Side-chain replacements in a nanobody against a fimbrial protein

The target is a fimbrial protein from Photobacterium leiognathi.

Target sequence: MKKTSININFENCSESIESVKLKLSGNPDTIDSNTLLVNGDKYMGFSILFLTLDDEQLNLNGDAKVINFNDGKDKSITFSASLNQTTLDVSEGAFSARATFEVEYQ

Starting nanobody, numbered sequentially along the chain: QVQLVESGGGSVQAGGSLRLSCAASGSTFPPKAWGWFRQAPGKEREGVAALNAFFGTTYYADSVKGRFTVSLDNAKNTVYLQMNSLKPEDTALYYCAAREQVSRGLLRPSAYDYWGQGTQVTVSA

Backbone model:
């Protein structure tokens, strides 16, 4: 399963802040509602699933999850997205998806 | 809600083999994680084998490595536990567990939302 990394850098953070709460929002998939609906000419048979670096699922429209800053001096977090097959057959073609990421310093 | 039904338990002599099955139903999509657990009388439930169905990764307790194999038949939505070279210490009630989301720590009971009622495995000396 191929993963795409998503990195967010935070500027002007207090050194005492070590983590954020991350909440994902968007249109849920009709079959796997914890994952993000992709938009195509018809239902594509897949959605987008988000993961922490430890391969823990980040549910769409769910409770915020604590994510520690990456190691190092820079205040940043990394998570990933993967295609999630929801039907036996998947459609080919162009698709788009939109999600909102909200963070709260801890 | 996901329902899990185990089968394949029974009595066997030490050195023998059994294959447990666990079929899932009542879900709109297949579970992304499966676990096999066991509980002997007077002991806590312990993780035996687990499968991350999203990445295809398997995990085993040290006590069963090389003897037990977990596998998944996606078409039947059924997970299996092949148990070879059985020992009297393997005697326990075996439970199937499932989770709908990708997770880590799959040998821990707390990773799972759905549980079967268990099937007894008895290994005689």
């Amino acid at each position: 399963m191929k993963k795409t990394s998503i990195n967010i850098n935070f500027e002007n953070c207090s050194e005492s802040i070590e983590s954020v709460k991350l909440k994902l929002s968007g249109n849920p998939d009709t079959i796997d509602s914890n994952t993000l609906l992709v938009n195509g000419d018809k239902y594509m048979g897949f959605s987008i699933l988000f993961l922490t670096l430890d391969d823990e699922q980040l549910n769409l429209n769910g409770d915020a999850k604590v994510i520690n800053f990456n190691d190092g001096k820079d205040k940043s977090i990394t998570f990933s997205a993967s295609l999630n097959q929801t039907t036996l057959d998947v459609s080919e073609g162009a698709f788009s998806a939109r999600a909102t990421f909200e963070v709260e310093y801890q | 809600q996901v329902q899990l039904v185990e089968s394949g338990g029974g009595s066997v002599q030490a050195g023998g083999s059994l294959r447990l099955s666990c079929a899932a139903s009542g879900s709109t999509f297949p579970p992304k994680a499966w676990g096999w657990f066991r509980q002997a009388p007077g002991k806590e439930r312990e993780g035996v084998a687990a499968l991350n169905a999203f990445f295809g990764t398997t995990y085993y307790a040290d006590s069963v490595k090389g003897r037990f194999t977990v596998s998944l038949d996606n078409a039947k939505n059924t997970v299996y536990l092949q148990m070879n070279s059985l020992k009297p210490e393997d005697t326990a009630l075996y439970y199937c567990a499932a989770r709908e989301q990708v997770s880590r720590g799959l040998l821990r009971p707390s990773a799972y939302d759905y549980w079967g009622q268990g099937t007894q495995v008895t290994v005689s000396a």

Every structure and binding effect described here is a computed prediction rather than a measurement.

Would p.Phe29Val, in CDR1, be a step backward for this binder? Prediction: no, more like standing still. Phenylalanine rests against the target's Ile31 and Asp32, and the smaller valine reaches the same residues, so the ring seems dispensable. The starting design remains the parent, the design against which each variant is compared.

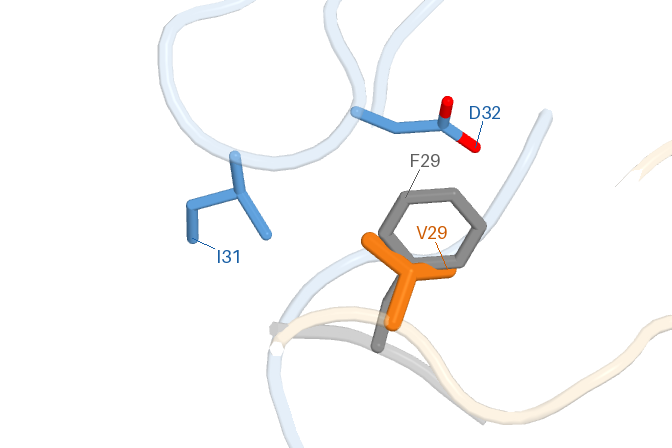
Binder p.Phe29Val beside target Ile31 and Asp32, with the old side chain gray, the new one orange and target residues blue. Only one of the repeated predictions is pictured each time, with dashes for its possible hydrogen bonds; the description keeps to bonds found in a majority of the models.

Does p.Arg99Met, in CDR3, favour or disfavour binding? Prediction: it strongly disfavours binding. Arginine forms a salt bridge with the target's Glu56, whereas the methionine variant cannot be placed reliably on the target. Methionine is long but uncharged, which suggests that the charge pairing is what matters. Arg99 stays.

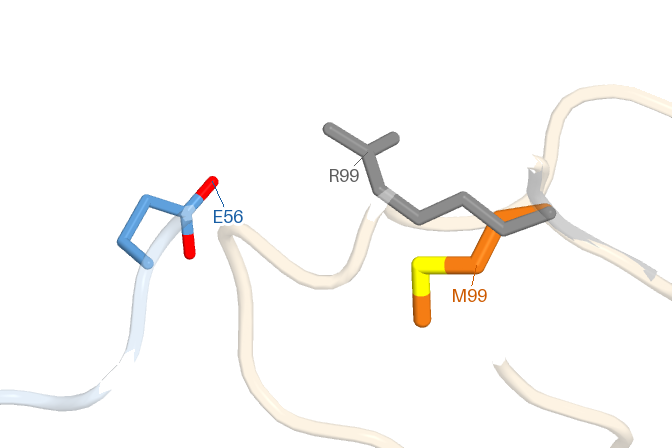
Binder p.Arg99Met, overlaid on the parent's pose, near target Glu56.

Does the nanobody bind better with p.Phe29Ile? Prediction: no, about the same. Isoleucine meets the target's Ile31 and Asp32, just as phenylalanine does. This loop appears to accept branched and aromatic side chains alike, and the parent is unchanged.

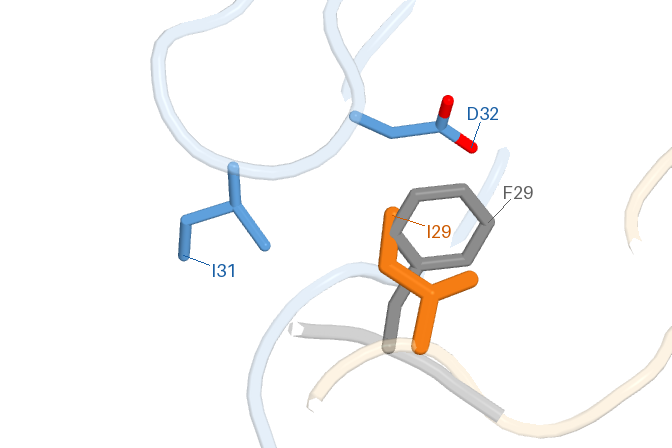
Binder p.Phe29Ile beside target Ile31 and Asp32.

Would p.Phe29Met set the binder back? Prediction: no, it is a step forward. Methionine keeps phenylalanine's contacts with the target's Ile31 and Asp32 and also reaches Thr86. Its flexible, unbranched chain may settle more easily between these loops, though the added contact need not be the cause of the gain. This variant becomes the parent.

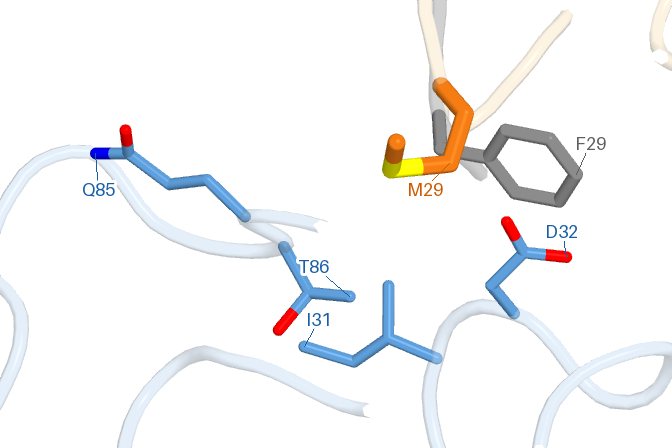
Binder p.Phe29Met with target Ile31, Asp32, Gln85 and Thr86.

What does p.Gln101Thr, in CDR3, do for binding? Prediction: it favours binding. Both glutamine and threonine lie against the target's Gln57, while elsewhere the binder's Lys32 loses touch with target Leu49. These contacts do not explain the improvement, although a short, branched side chain might steady the loop. Thr101 is carried forward.

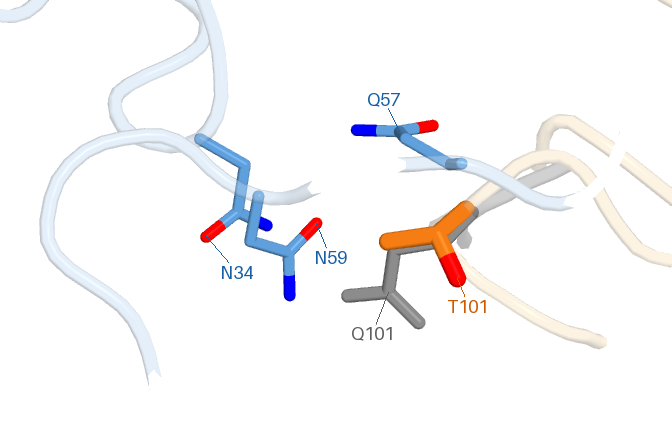
Binder p.Gln101Thr with target Asn34, Gln57 and Asn59.

Is binding better with p.Val102Gly, one step further along CDR3? Prediction: no, far worse. Valine sits against the target's Leu49 and Leu51 while its backbone hydrogen-bonds with target Gln57. With glycine, no dependable binding arrangement emerges. Removing the side chain probably leaves the leucines uncovered and loosens the backbone that makes those bonds. The parent keeps Val102.

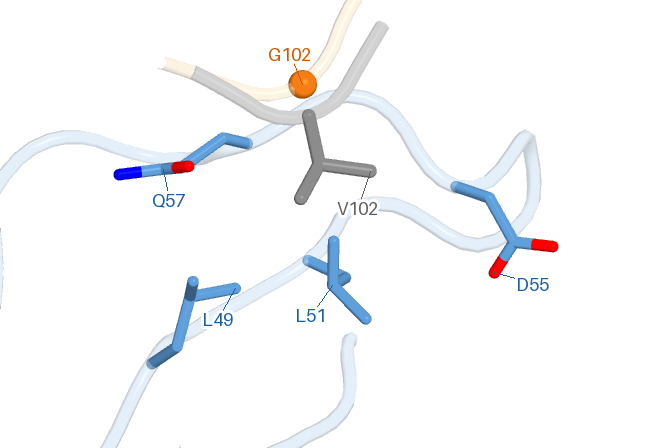
Binder p.Val102Gly, overlaid on the parent's pose, with target Leu49, Leu51 and Gln57.

Would p.Phe54Ile, in CDR2, be a step backward? Prediction: yes, binding worsens sharply. The phenylalanine ring spans the target's Met1, Leu49, Ser82 and Asn84, a patch formed mostly by strands. The isoleucine variant's position on the target is uncertain, so being hydrophobic is apparently not enough here. Phe54 is retained.

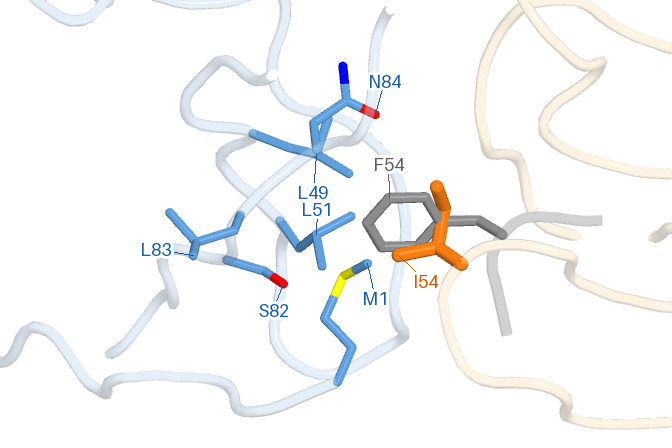
Binder p.Phe54Ile with target Met1, Leu49, Ser82 and Asn84.

Does p.Thr101Gly help or hinder binding? Prediction: it hinders binding. Threonine leans on the target's Gln57, which glycine only grazes, and the binder's Lys32 regains its contact with target Leu49. Since threonine beats both glutamine and glycine, this position seems to suit a compact side chain that still gives some contact and restraint. Thr101 stays.

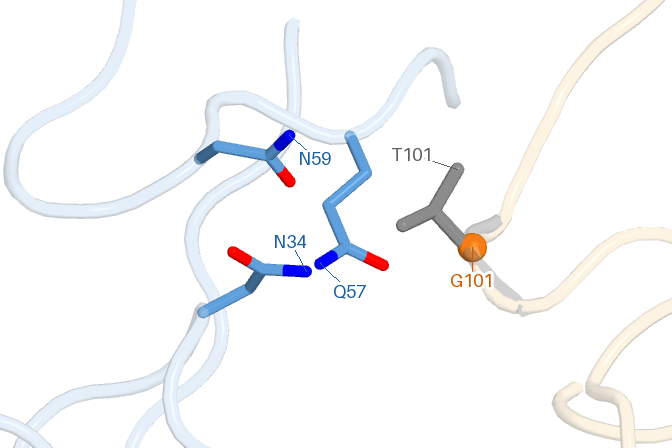
Binder p.Thr101Gly with target Asn34, Gln57 and Asn59.

Does the nanobody hold the target better with p.Val102Met? Prediction: no, much worse. Valine's fit against target Leu49 and Leu51, and its backbone bonds to Gln57, give way to a complex that cannot be modelled with confidence. With both glycine and methionine faring badly, the site probably needs valine's short, branched shape. Val102 remains.

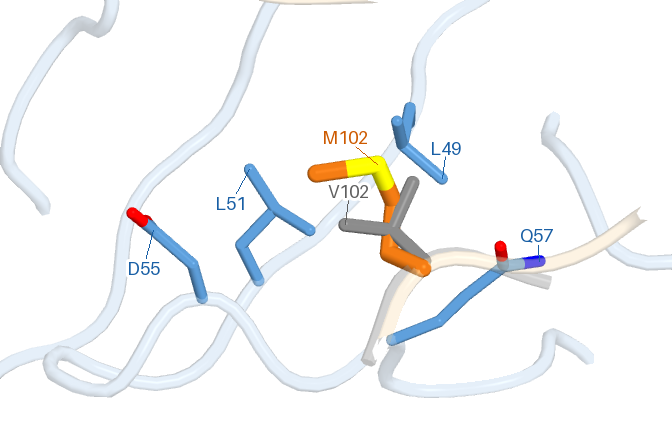
Binder p.Val102Met with target Leu49, Leu51 and Gln57.

Would the binder lose ground with p.Phe54Met? Prediction: yes, a great deal. Methionine's flexibility might let it follow the surface that the ring covers, from target Met1 and Leu49 to Ser82 and Asn84, but the variant finds no convincing placement. A thin chain seems a poor substitute for a broad, rigid face, and the parent stands.

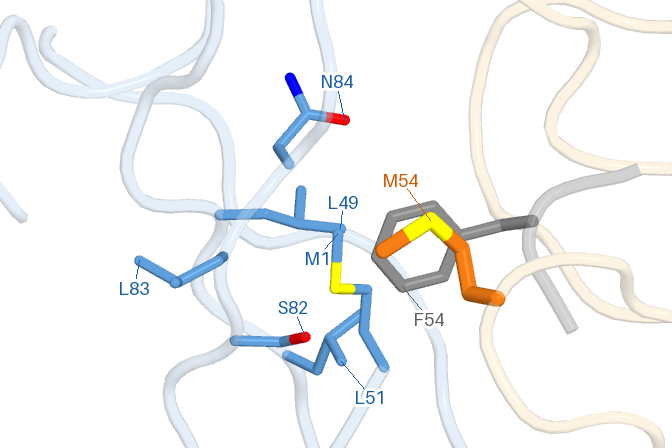
Binder p.Phe54Met with target Met1, Leu49, Ser82 and Asn84.

Is p.Lys32Thr, in CDR1, favourable or unfavourable for binding? Prediction: it is strongly unfavourable. In the current parent, the binder's Lys32 forms a salt bridge with the target's Asp32 and a hydrogen bond with its Asn84. Threonine has neither the charge nor the reach, which plausibly explains why this variant has no well-defined place on the target. Lys32 is kept.

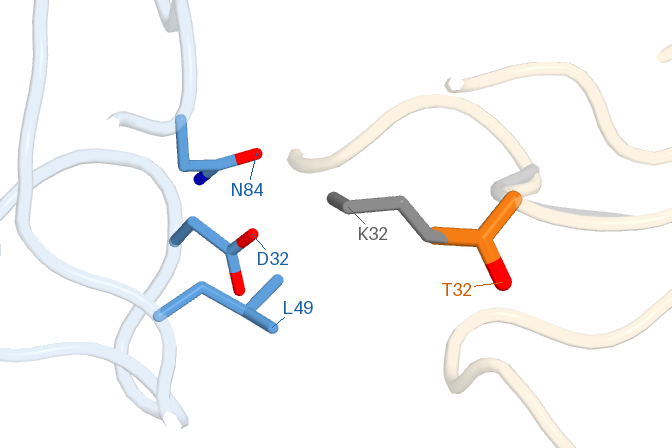
Binder p.Lys32Thr, overlaid on the parent's pose, with target Asp32, Leu49 and Asn84.

Does binding improve with p.Phe54Ser? Prediction: no, it is far worse. Serine could in principle hydrogen-bond with the target's Ser82 or Asn84, but it offers little to cover Met1 and Leu49 as the ring does. No trustworthy complex results, and Phe54 stays.

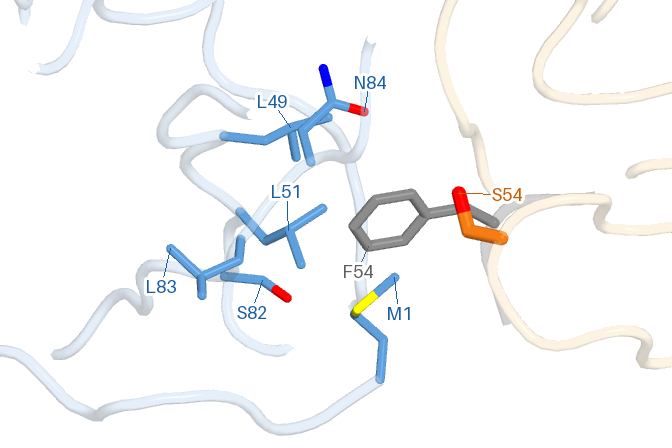
Binder p.Phe54Ser, overlaid on the parent's pose, with target Met1, Leu49, Ser82 and Asn84.

Would p.Phe54Leu be a step backward? Prediction: yes, a large one. Leucine is a common stand-in for phenylalanine, yet here it leaves the binding arrangement unresolved. The target surface around Met1, Leu49, Ser82 and Asn84 appears to need the ring's size or flatness, so the parent is unchanged.

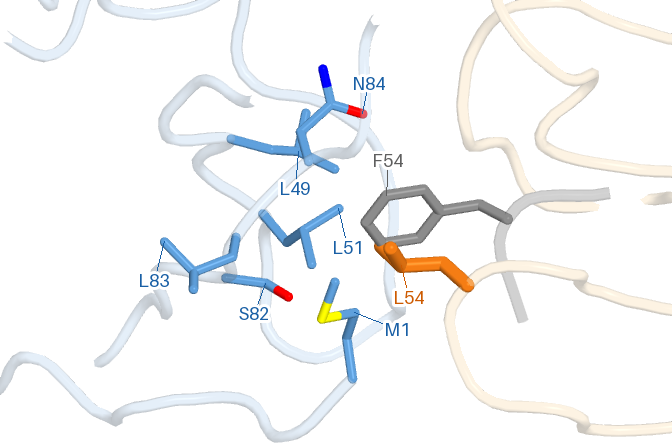
Binder p.Phe54Leu with target Met1, Leu49, Ser82 and Asn84.

Does p.Arg104Asn, in CDR3, favour or disfavour binding? Prediction: it favours binding. Arginine lies along the target's Asp54 and forms a salt bridge with it, while its backbone bonds to target Glu56. Asparagine gives these up and hydrogen-bonds to both the side chain and the backbone of target Asp54. A short amide may fit this loop more precisely, with less flexibility to lose on binding. This variant is the new parent.

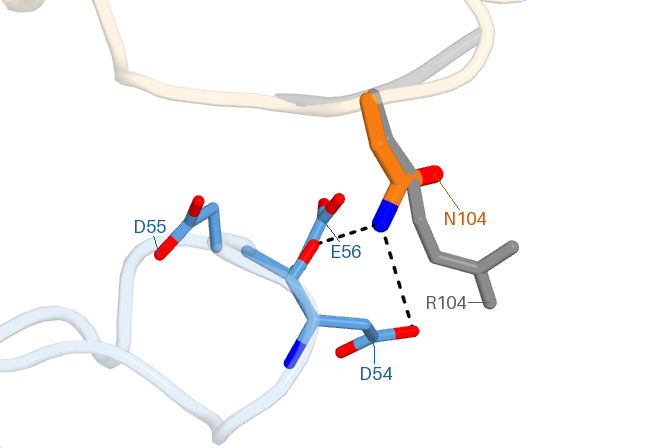
Binder p.Arg104Asn with target Asp54, Asp55 and Glu56.

Does the nanobody bind better with p.Met29Val? Prediction: no, about the same. Valine keeps the contacts with target Ile31 and Asp32 but loses methionine's reach to Thr86. Elsewhere, the binder's Lys32 drops its hydrogen bond to target Asn84, and the backbone of binder Asn104 gains one to target Glu56. These shifts may offset each other, or the Thr86 contact may simply be worth little. Met29 stays.

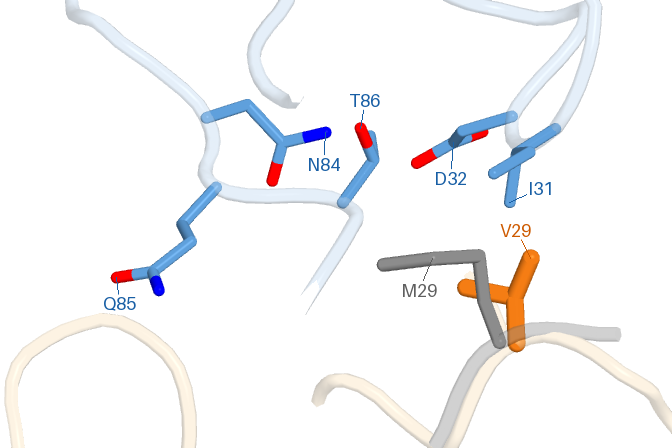
Binder p.Met29Val with target Ile31, Asp32, Asn84 and Thr86.

Would p.Phe55Leu, in CDR2, set the binder back? Prediction: no, it moves it forward. Phenylalanine touches the target's Met1, Lys3, Leu51 and Asp55, while leucine keeps only Met1 and Asp55. The binder's neighbouring Phe54, however, now reaches target Leu51. Trimming one ring may let the other settle more fully onto the hydrophobic patch. Leu55 joins the parent.

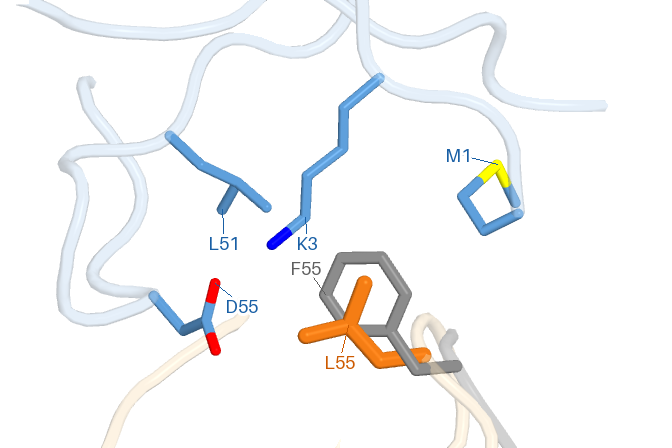
Binder p.Phe55Leu with target Met1, Lys3, Leu51 and Asp55.

How does p.Phe54Gln affect binding? Prediction: it strongly disfavours binding. The ring's contacts with target Met1, Leu49, Leu51, Ser82 and Asn84 are exchanged for hydrogen bonds to Ser82, to the backbone of Leu83 and, backbone to backbone, to Met1. The binder's Leu55 shifts from target Met1 to Lys3 and Leu51, and its Asn104 nestles against target Asp54. The new polar bonds apparently cannot repay the lost hydrophobic cover, so Phe54 remains.

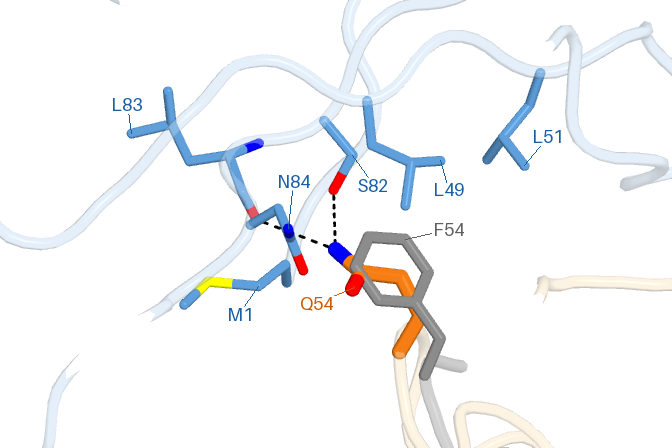
Binder p.Phe54Gln with target Met1, Leu49, Leu51, Ser82, Leu83 and Asn84.

The best design overall carries p.Phe29Met, p.Phe55Leu, p.Gln101Thr and p.Arg104Asn. It is predicted to bind far better than the starting nanobody, and its interface is modelled with confidence.

Final nanobody: QVQLVESGGGSVQAGGSLRLSCAASGSTMPPKAWGWFRQAPGKEREGVAALNAFLGTTYYADSVKGRFTVSLDNAKNTVYLQMNSLKPEDTALYYCAARETVSNGLLRPSAYDYWGQGTQVTVSA

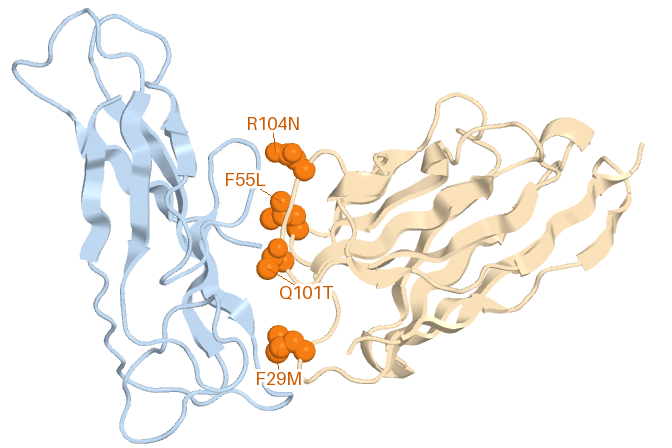
The whole final complex, with the target pale blue, the binder pale orange and the side chains that differ from the start as orange spheres.

Against this target, the predictions favour a hydrophobic centre supported by charge pairs. The binder's Phe54 and Val102 cover target Leu49 and Leu51, calling for an aromatic ring at the first position and a short, branched side chain at the second, whose backbone also bonds to target Gln57. Long, positive side chains at binder positions 32 and 99 pair with target Asp32 and Glu56, respectively. The binder's Ser103 also hydrogen-bonds to Glu56, but its importance is untested.

Around these anchors, the predictions favour smaller side chains on the binder: leucine at 55, threonine at 101 and a hydrogen-bonding asparagine at 104. Binder position 29 accepts several hydrophobic residues, with methionine holding an edge over phenylalanine but none evident over valine. They argue against swapping Phe54 for an aliphatic or polar residue, putting glycine at 101 or 102, lengthening Val102 to methionine, or removing the charge from Lys32 or Arg99.